# Supplementary Note: Stepwise Mutation of a Designed Minibinder against Cmr5

The target is Cmr5 from Bacteroidaceae, a small protein of the type III-B CRISPR effector complex, which cuts RNA. The binder is a 65-residue minibinder.

Target sequence: MKIKNEYIQKAVEALTQSAIVVNEGYNSVFKGYISGLGASIIQAGLLPSVILYENSPSSRDDKGKVIDAIVYMLVHQFQYTGLKDTSLSNYIISEHLNGNEYKLLLDINEALVAIKLALRMFNSQED

Starting binder sequence: MSKEIKELLEKELKKAYDKAVKRLEENGDDSEEDLEEAYNEFLETGSLKALIDLVEEIVDIFRSS

Every structure here is a computed model, and every verdict on binding is a prediction resting on how that modelled interface is judged; nothing is measured.

The site on the target is mostly helical. A44, L46, L47, P48, I51, L52 and N55 form its center, with G45 in a short loop; S40 and Q43 lie to one side, and I93, H96, L97 and E101 to another. The binder meets it with two helices. From helix 1, I5, L8, L9, L13 and A16 supply mostly greasy contacts, while E12 adds a polar one. From helix 3 come L48, L51, I52, V55, E56, V59 and F62. Each step below is compared with the baseline, the best design so far.

## Step 1: E12→K

The mutation is E12→K, on helix 1. In the baseline, the E12 side chain hydrogen-bonds to the backbone of the target's L47 and rests against P48, but its negative charge sits close to that of the target's E101.

If E12→K is engineered into this binder, the target is predicted to find it a much looser partner. K12 forms a salt bridge with E101, yet the contacts with L47 and P48 disappear. The likely reason is that one surface charge pair does not repay the lost backbone hydrogen bond. The baseline stays as it was.

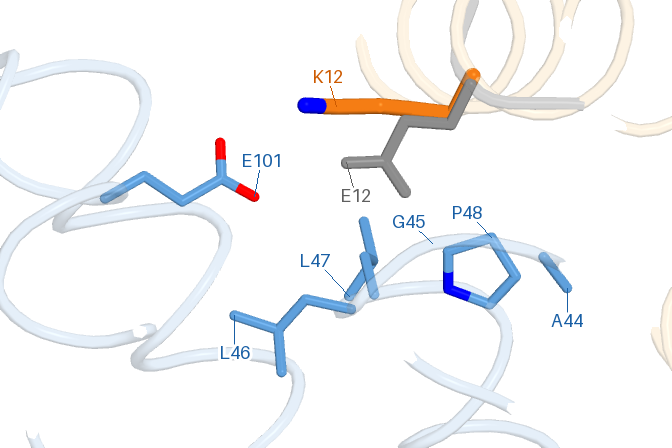
Close-up of E12→K, with the old side chain in gray, the new one in orange and target residues including L47, P48 and E101 in blue. These views use one predicted model apiece and draw its polar contacts as dashes; the discussion ignores those that don't recur across predictions.

## Step 2: F62→I

The mutation is F62→I, near the end of helix 3, where the aromatic ring of F62 lies against the target's Q43.

When you put F62→I into the binder, predicted affinity for the target falls sharply. The model offers no reliable placement for the variant, so there are no new contacts to read. Perhaps Q43 is better covered by a flat ring than by a smaller branched chain. The baseline is kept.

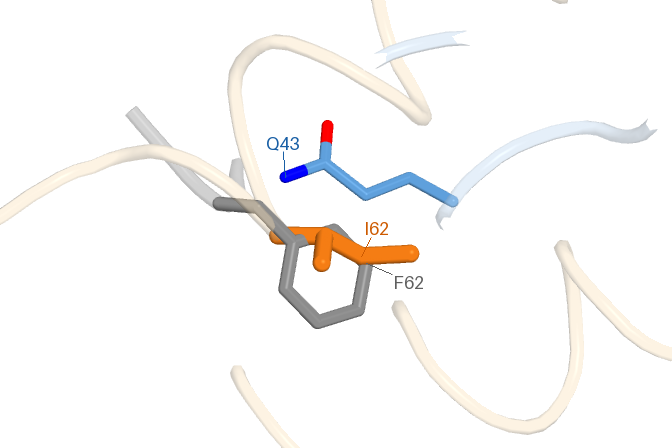
Close-up of F62→I beside the target's Q43, with the variant laid onto the earlier design's pose.

## Step 3: A16→W

The mutation is A16→W, on helix 1. A16 is small and touches the target's A44.

Here A16→W is examined. Binding to the target is predicted to be greatly diminished by it. Again the modelled complex is too uncertain to give contacts. The likely problem is size: tryptophan is far bulkier than the alanine it replaces. The baseline does not change.

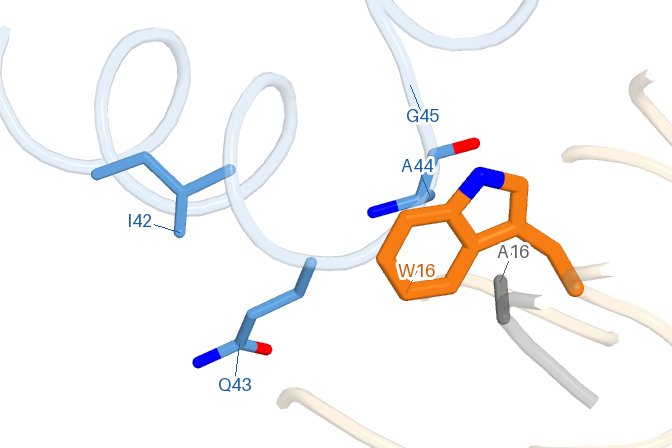
Close-up of A16→W, with I42, Q43, A44 and G45 of the target.

## Step 4: L51→V

The mutation is L51→V, on helix 3, where L51 makes a greasy contact with the target's I51.

If L51→V is engineered into this binder, the target is predicted to find it a tighter partner. V51 still meets I51, while E12 gains a contact with G45 and V55 gains one with A44. A slightly smaller side chain may let its neighbors settle closer. The design with V51 becomes the baseline.

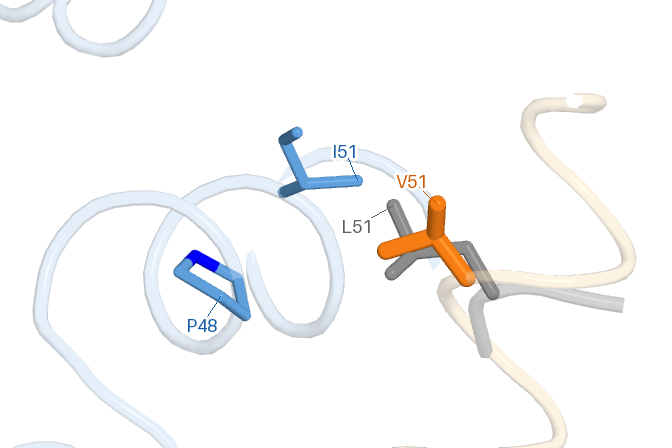
Close-up of L51→V, with P48 and I51 of the target.

## Step 5: V55→I

The mutation is V55→I, on helix 3. V55 sits against the target's A44, P48 and L52.

When you put V55→I into the binder, predicted affinity for the target falls sharply. I55 keeps P48 and L52 but loses A44; elsewhere, E12 loses G45 and V51 loses I51. The extra carbon is probably more than this spot takes comfortably. The baseline keeps V55.

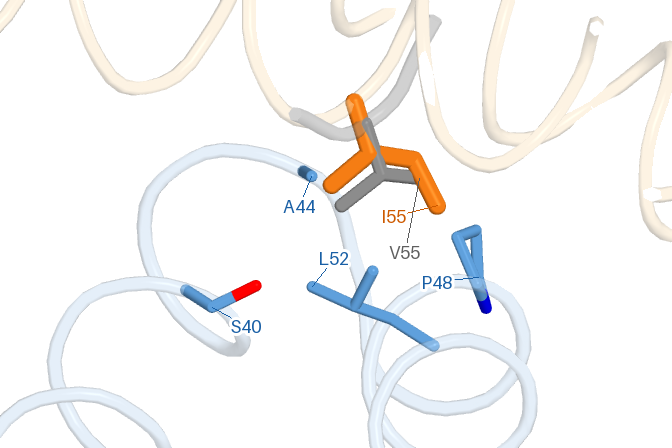
Close-up of V55→I, with S40, A44, P48 and L52 of the target.

## Step 6: E12→K, on the new baseline

The mutation is again E12→K, now alongside V51. E12 touches the target's G45 and P48, hydrogen-bonds to the backbone of L47, and still has E101's like charge nearby.

Here E12→K is examined. Binding to the target is predicted to be greatly diminished by it. K12 keeps P48 and pairs with E101, but the hydrogen bond to L47 and the contact with G45 are gone, as is V51's contact with I51. As in step 1, the salt bridge seems poor payment for the backbone hydrogen bond. The baseline stands.

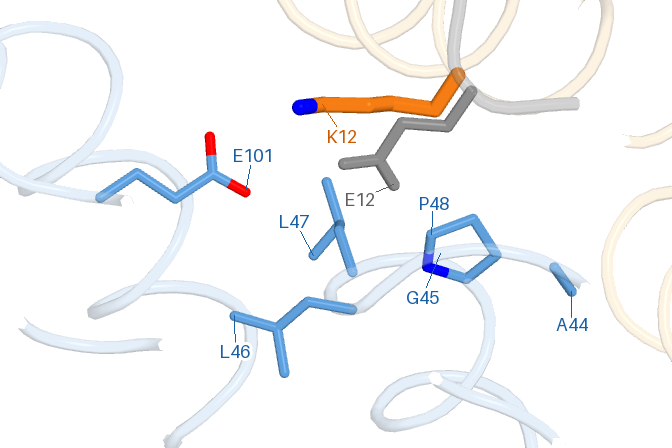
Close-up of E12→K in the V51 background, with L46, L47, P48 and E101 of the target.

## Step 7: E12→Y and L13→K

Two neighboring mutations on helix 1 come together: E12→Y and L13→K. E12 has the contacts described in step 6, and L13 makes a greasy contact with the target's P48.

If E12→Y and L13→K are engineered into this binder, the target is predicted to find it a much looser partner. No trustworthy pose emerges for either new residue. Placing a charge where L13 meets a proline is a plausible fault, but the pair cannot show which mutation does the harm. Neither is carried forward.

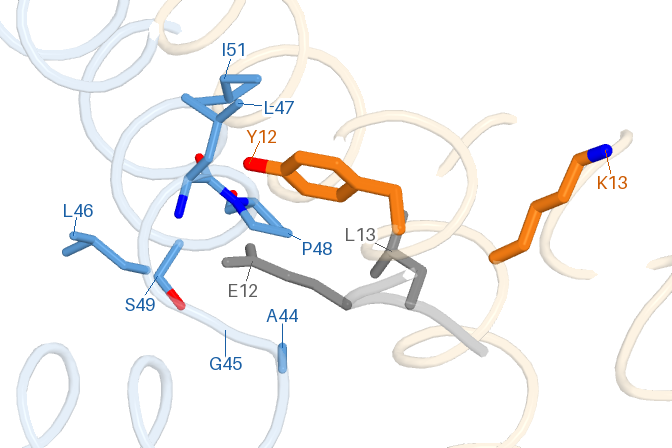
Close-up of E12→Y and L13→K near L47, P48 and I51 of the target, with the variant laid onto the earlier design's pose.

## Step 8: L13→Q

The mutation is L13→Q alone, replacing the leucine that rests on the target's P48.

When you put L13→Q into the binder, predicted affinity for the target falls sharply. The interface is not modelled with confidence, so Q13 has no contacts to report. A polar, uncharged side chain probably cannot replace leucine's greasy cover over P48. L13 remains in the baseline.

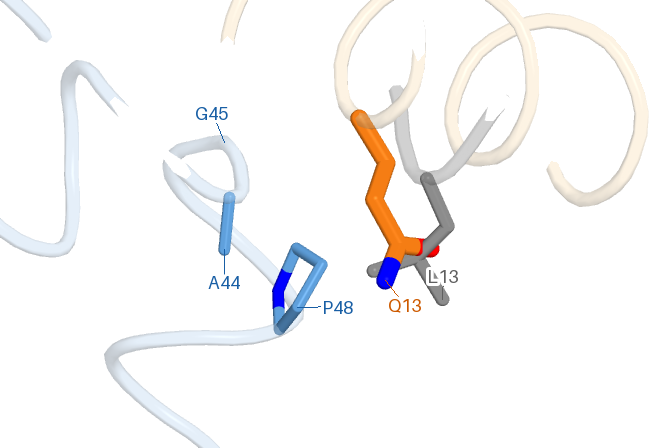
Close-up of L13→Q, with A44, G45 and P48 of the target.

## Step 9: E12→Q

The mutation is E12→Q. It keeps nearly the same shape but removes the negative charge. E12 touches G45 and P48, hydrogen-bonds to the backbone of L47, and lies near E101.

Here E12→Q is examined. Binding to the target is predicted to be enhanced by it. Q12 hydrogen-bonds to the backbone of both L46 and L47, stays against P48, and hydrogen-bonds to E101. The contacts with G45 and between V51 and I51 are lost. Replacing a charge clash with a hydrogen bond is the likely gain. Q12 joins V51 in the baseline.

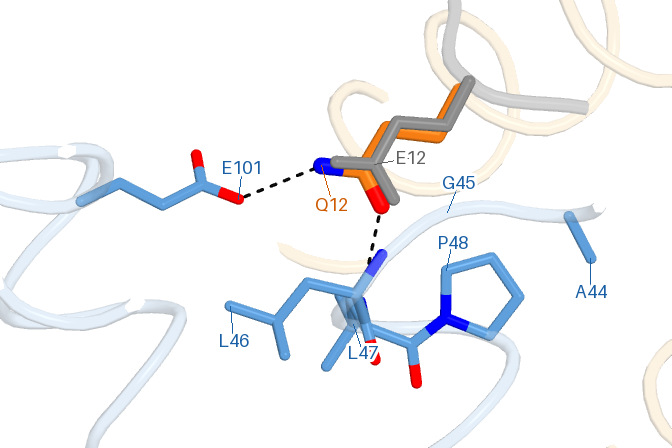
Close-up of E12→Q, with L46, L47, P48 and E101 of the target.

## Step 10: Q12→V

The mutation is Q12→V. Q12 holds the hydrogen bonds to L46, L47 and E101, and also touches P48.

If Q12→V is engineered into this binder, the target is predicted to find it a much looser partner. V12 keeps only P48, and I52 loses its contact with N55. Valine's side chain cannot hydrogen-bond, which probably leaves the polar groups here unsatisfied. The baseline keeps Q12.

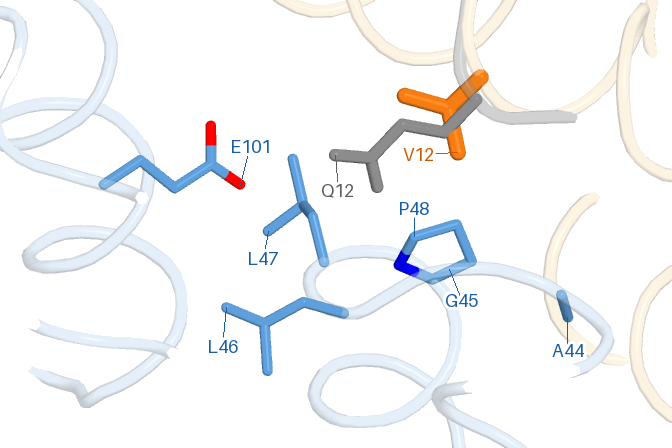
Close-up of Q12→V, with L46, L47, P48 and E101 of the target.

## Step 11: Q12→M

The mutation is Q12→M, similar to glutamine in length but greasy. The hydrogen bonds at stake are the same three, to L46, L47 and E101.

When you put Q12→M into the binder, predicted affinity for the target falls sharply. M12 touches only P48. Away from the mutation, E4 loses L97 and K19 loses a hydrogen bond to the backbone of I42. Length without polarity appears not to be enough. Q12 stays.

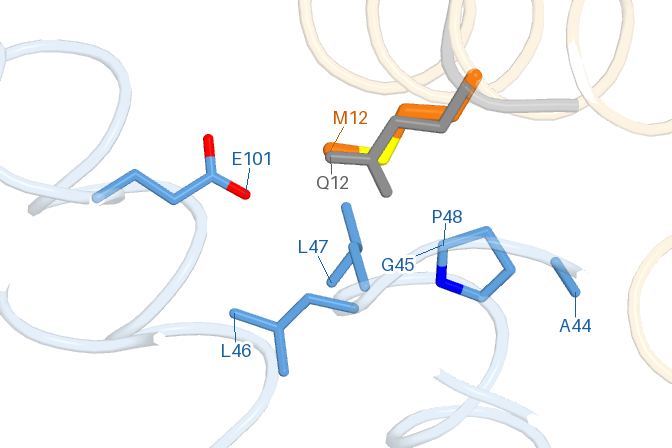
Close-up of Q12→M, with L46, L47, P48 and E101 of the target.

## Step 12: L8→T and Q12→E

Two helix 1 mutations come together: L8→T and Q12→E. L8 touches the target's L47 and H96; Q12 makes its hydrogen bonds to L46, L47 and E101 and rests on P48.

Here L8→T and Q12→E are examined. Binding to the target is predicted to be diminished by them. T8 touches L47 and I93 but not H96. E12 keeps the backbone hydrogen bonds and P48, but faces E101 with a like charge again. That charge is a likely contributor, given step 9; the share due to T8 is unknown. Both mutations are dropped.

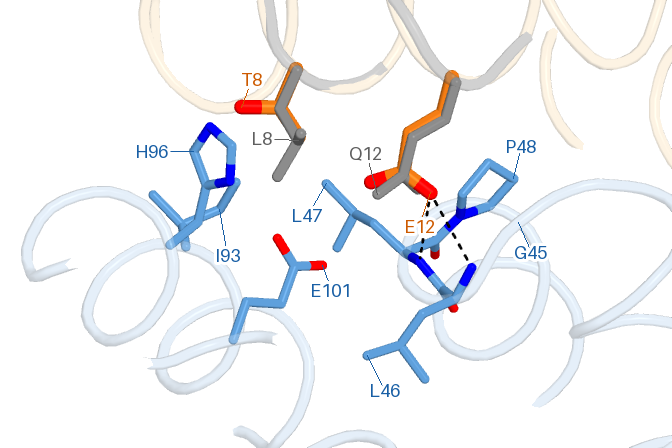
Close-up of L8→T and Q12→E, with L47, I93, H96 and E101 of the target.

## Step 13: V51→F and V59→L

Two helix 3 mutations come together: V51→F and V59→L. V51 makes only light contact with the target's P48 and I51, and V59 touches S40.

If V51→F and V59→L are engineered into this binder, the target is predicted to find it a much looser partner. F51 presses more fully on P48 and I51, and L59 still meets S40, but E4 loses L97, I52 loses N55 and V55 loses A44. Added bulk may disturb the surrounding fit, though the two mutations cannot be separated. The baseline is unchanged.

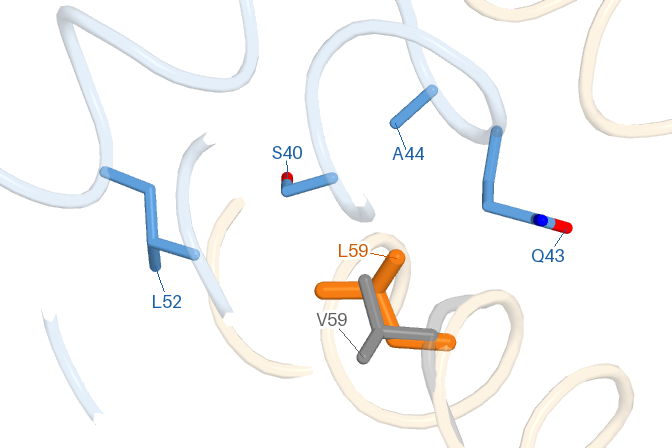
Close-up of V59→L, with S40, Q43, A44 and L52 of the target.

## Step 14: I5→M and F62→Y

Two mutations on different helices come together: I5→M on helix 1 and F62→Y on helix 3. I5 touches the target's I93, and F62 lies against Q43.

When you put I5→M and F62→Y into the binder, predicted affinity for the target rises. M5 reaches I51, S89 and I93, while Y62 stays on Q43. I58 gains A44, though K19 loses its hydrogen bond to I42's backbone and L48 loses N55. Methionine's longer, flexible chain may explain the wider reach, but credit for the gain cannot be divided. Both mutations enter the baseline.

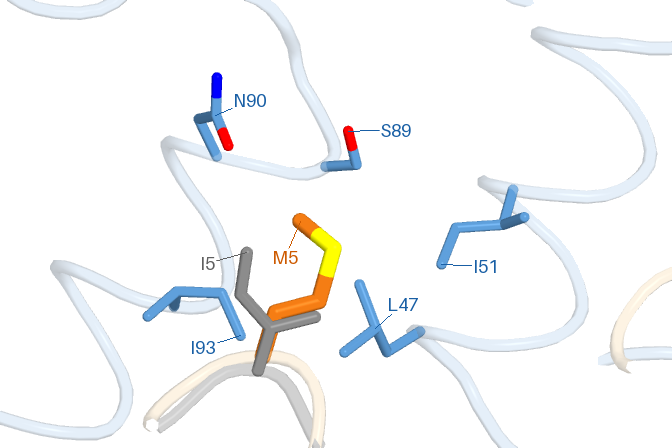
Close-up of I5→M, with I51, S89, N90 and I93 of the target.

## Step 15: V55→I, on the new baseline

The mutation is V55→I once more, now alongside M5, Q12, V51 and Y62. V55 touches A44, P48 and L52.

Here V55→I is examined. Binding to the target is predicted to be diminished by it. I55 keeps all three contacts and M5 gains N90, but E56 loses L52 and I58 loses A44. As in step 5, the added bulk probably costs more than it brings. V55 stays.

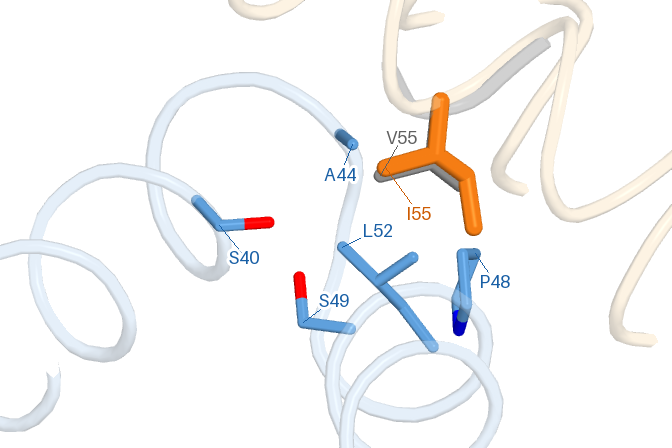
Close-up of V55→I in the newer background, with A44, P48 and L52 of the target.

## Step 16: I52→V and V59→Q

Two helix 3 mutations come together: I52→V and V59→Q. I52 touches the target's L52 and N55, and V59 touches S40.

If I52→V and V59→Q are engineered into this binder, the target is predicted to find it a largely unchanged partner. V52 keeps L52 but loses N55. Q59 has only loose contact with G36, S40, Q43 and L52, and K19 regains its hydrogen bond to I42's backbone. Small losses and gains may cancel, but the pair hides each one's effect. The baseline is retained.

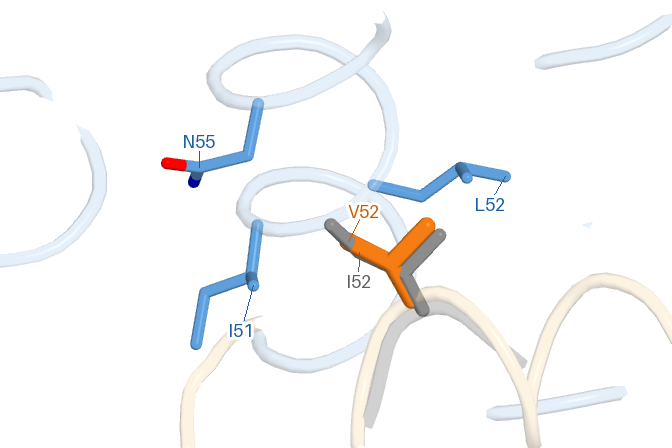
Close-up of I52→V, with I51, L52 and N55 of the target.

## Step 17: A16→S

The mutation is A16→S, a small polar change where A16 touches the target's A44.

When you put A16→S into the binder, predicted affinity for the target roughly holds. S16 keeps A44 and adds a hydrogen bond to its backbone. The contacts do not show why this extra bond brings no gain. A16 is kept.

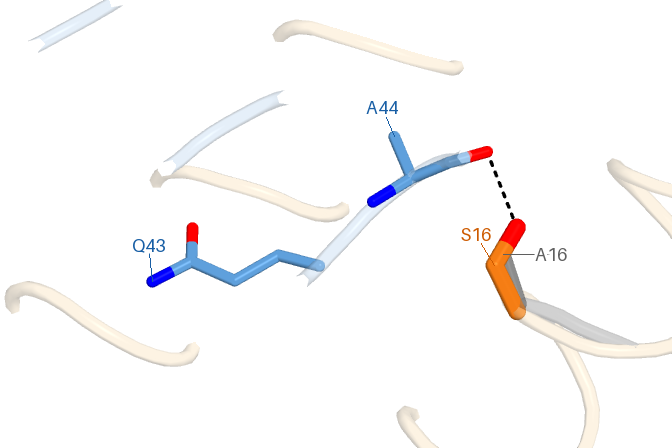
Close-up of A16→S, with Q43 and A44 of the target.

## The final design

The best design is the baseline from step 14, carrying I5→M, E12→Q, L51→V and F62→Y. It is predicted to bind far better than the starting design.

Final binder sequence: MSKEMKELLEKQLKKAYDKAVKRLEENGDDSEEDLEEAYNEFLETGSLKAVIDLVEEIVDIYRSS

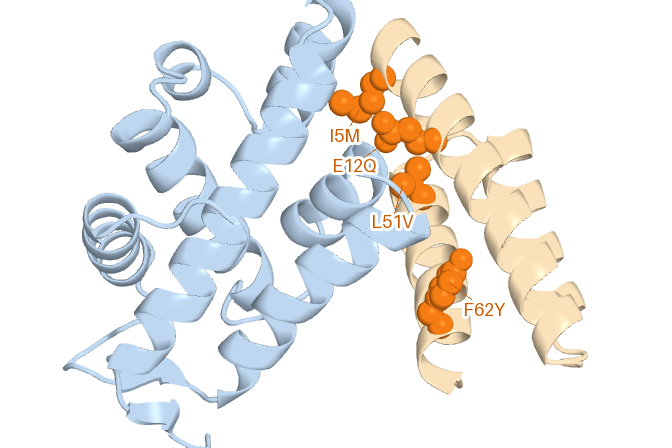
The whole final complex, with the target in pale blue, the binder in pale orange, and the side chains that differ from the start as orange spheres.

## What this target wants from a binder

The predictions favor a greasy two-helix surface with one well-placed polar residue. That residue is position 12, which needs an uncharged side chain able to hydrogen-bond to the backbone of L46 and L47 and to E101. Glutamine does this; glutamate brings a like charge, lysine loses the backbone bonds, and valine and methionine lose all of them.

Next to it, position 13 favors leucine against P48, and glutamine there is predicted to be costly. Position 16 favors a small residue by A44: alanine and serine are about equal, while tryptophan is strongly disfavored.

On helix 3, valine is favored over isoleucine at position 55 and over leucine at position 51. Phenylalanine at 51 fares badly, but only alongside V59→L. Position 62 favors an aromatic ring on Q43, since isoleucine does poorly; tyrosine's edge over phenylalanine is unproven, because it arrives with methionine at position 5. That methionine, reaching I51, S89 and I93, is promising with the same doubt. Positions 52 and 59 seem tolerant of the one pair tried, and leucine at position 8 remains the safer choice.

The main things to avoid are extra bulk near A44, P48 and I51, negative charge near E101, and trading backbone hydrogen bonds for a salt bridge.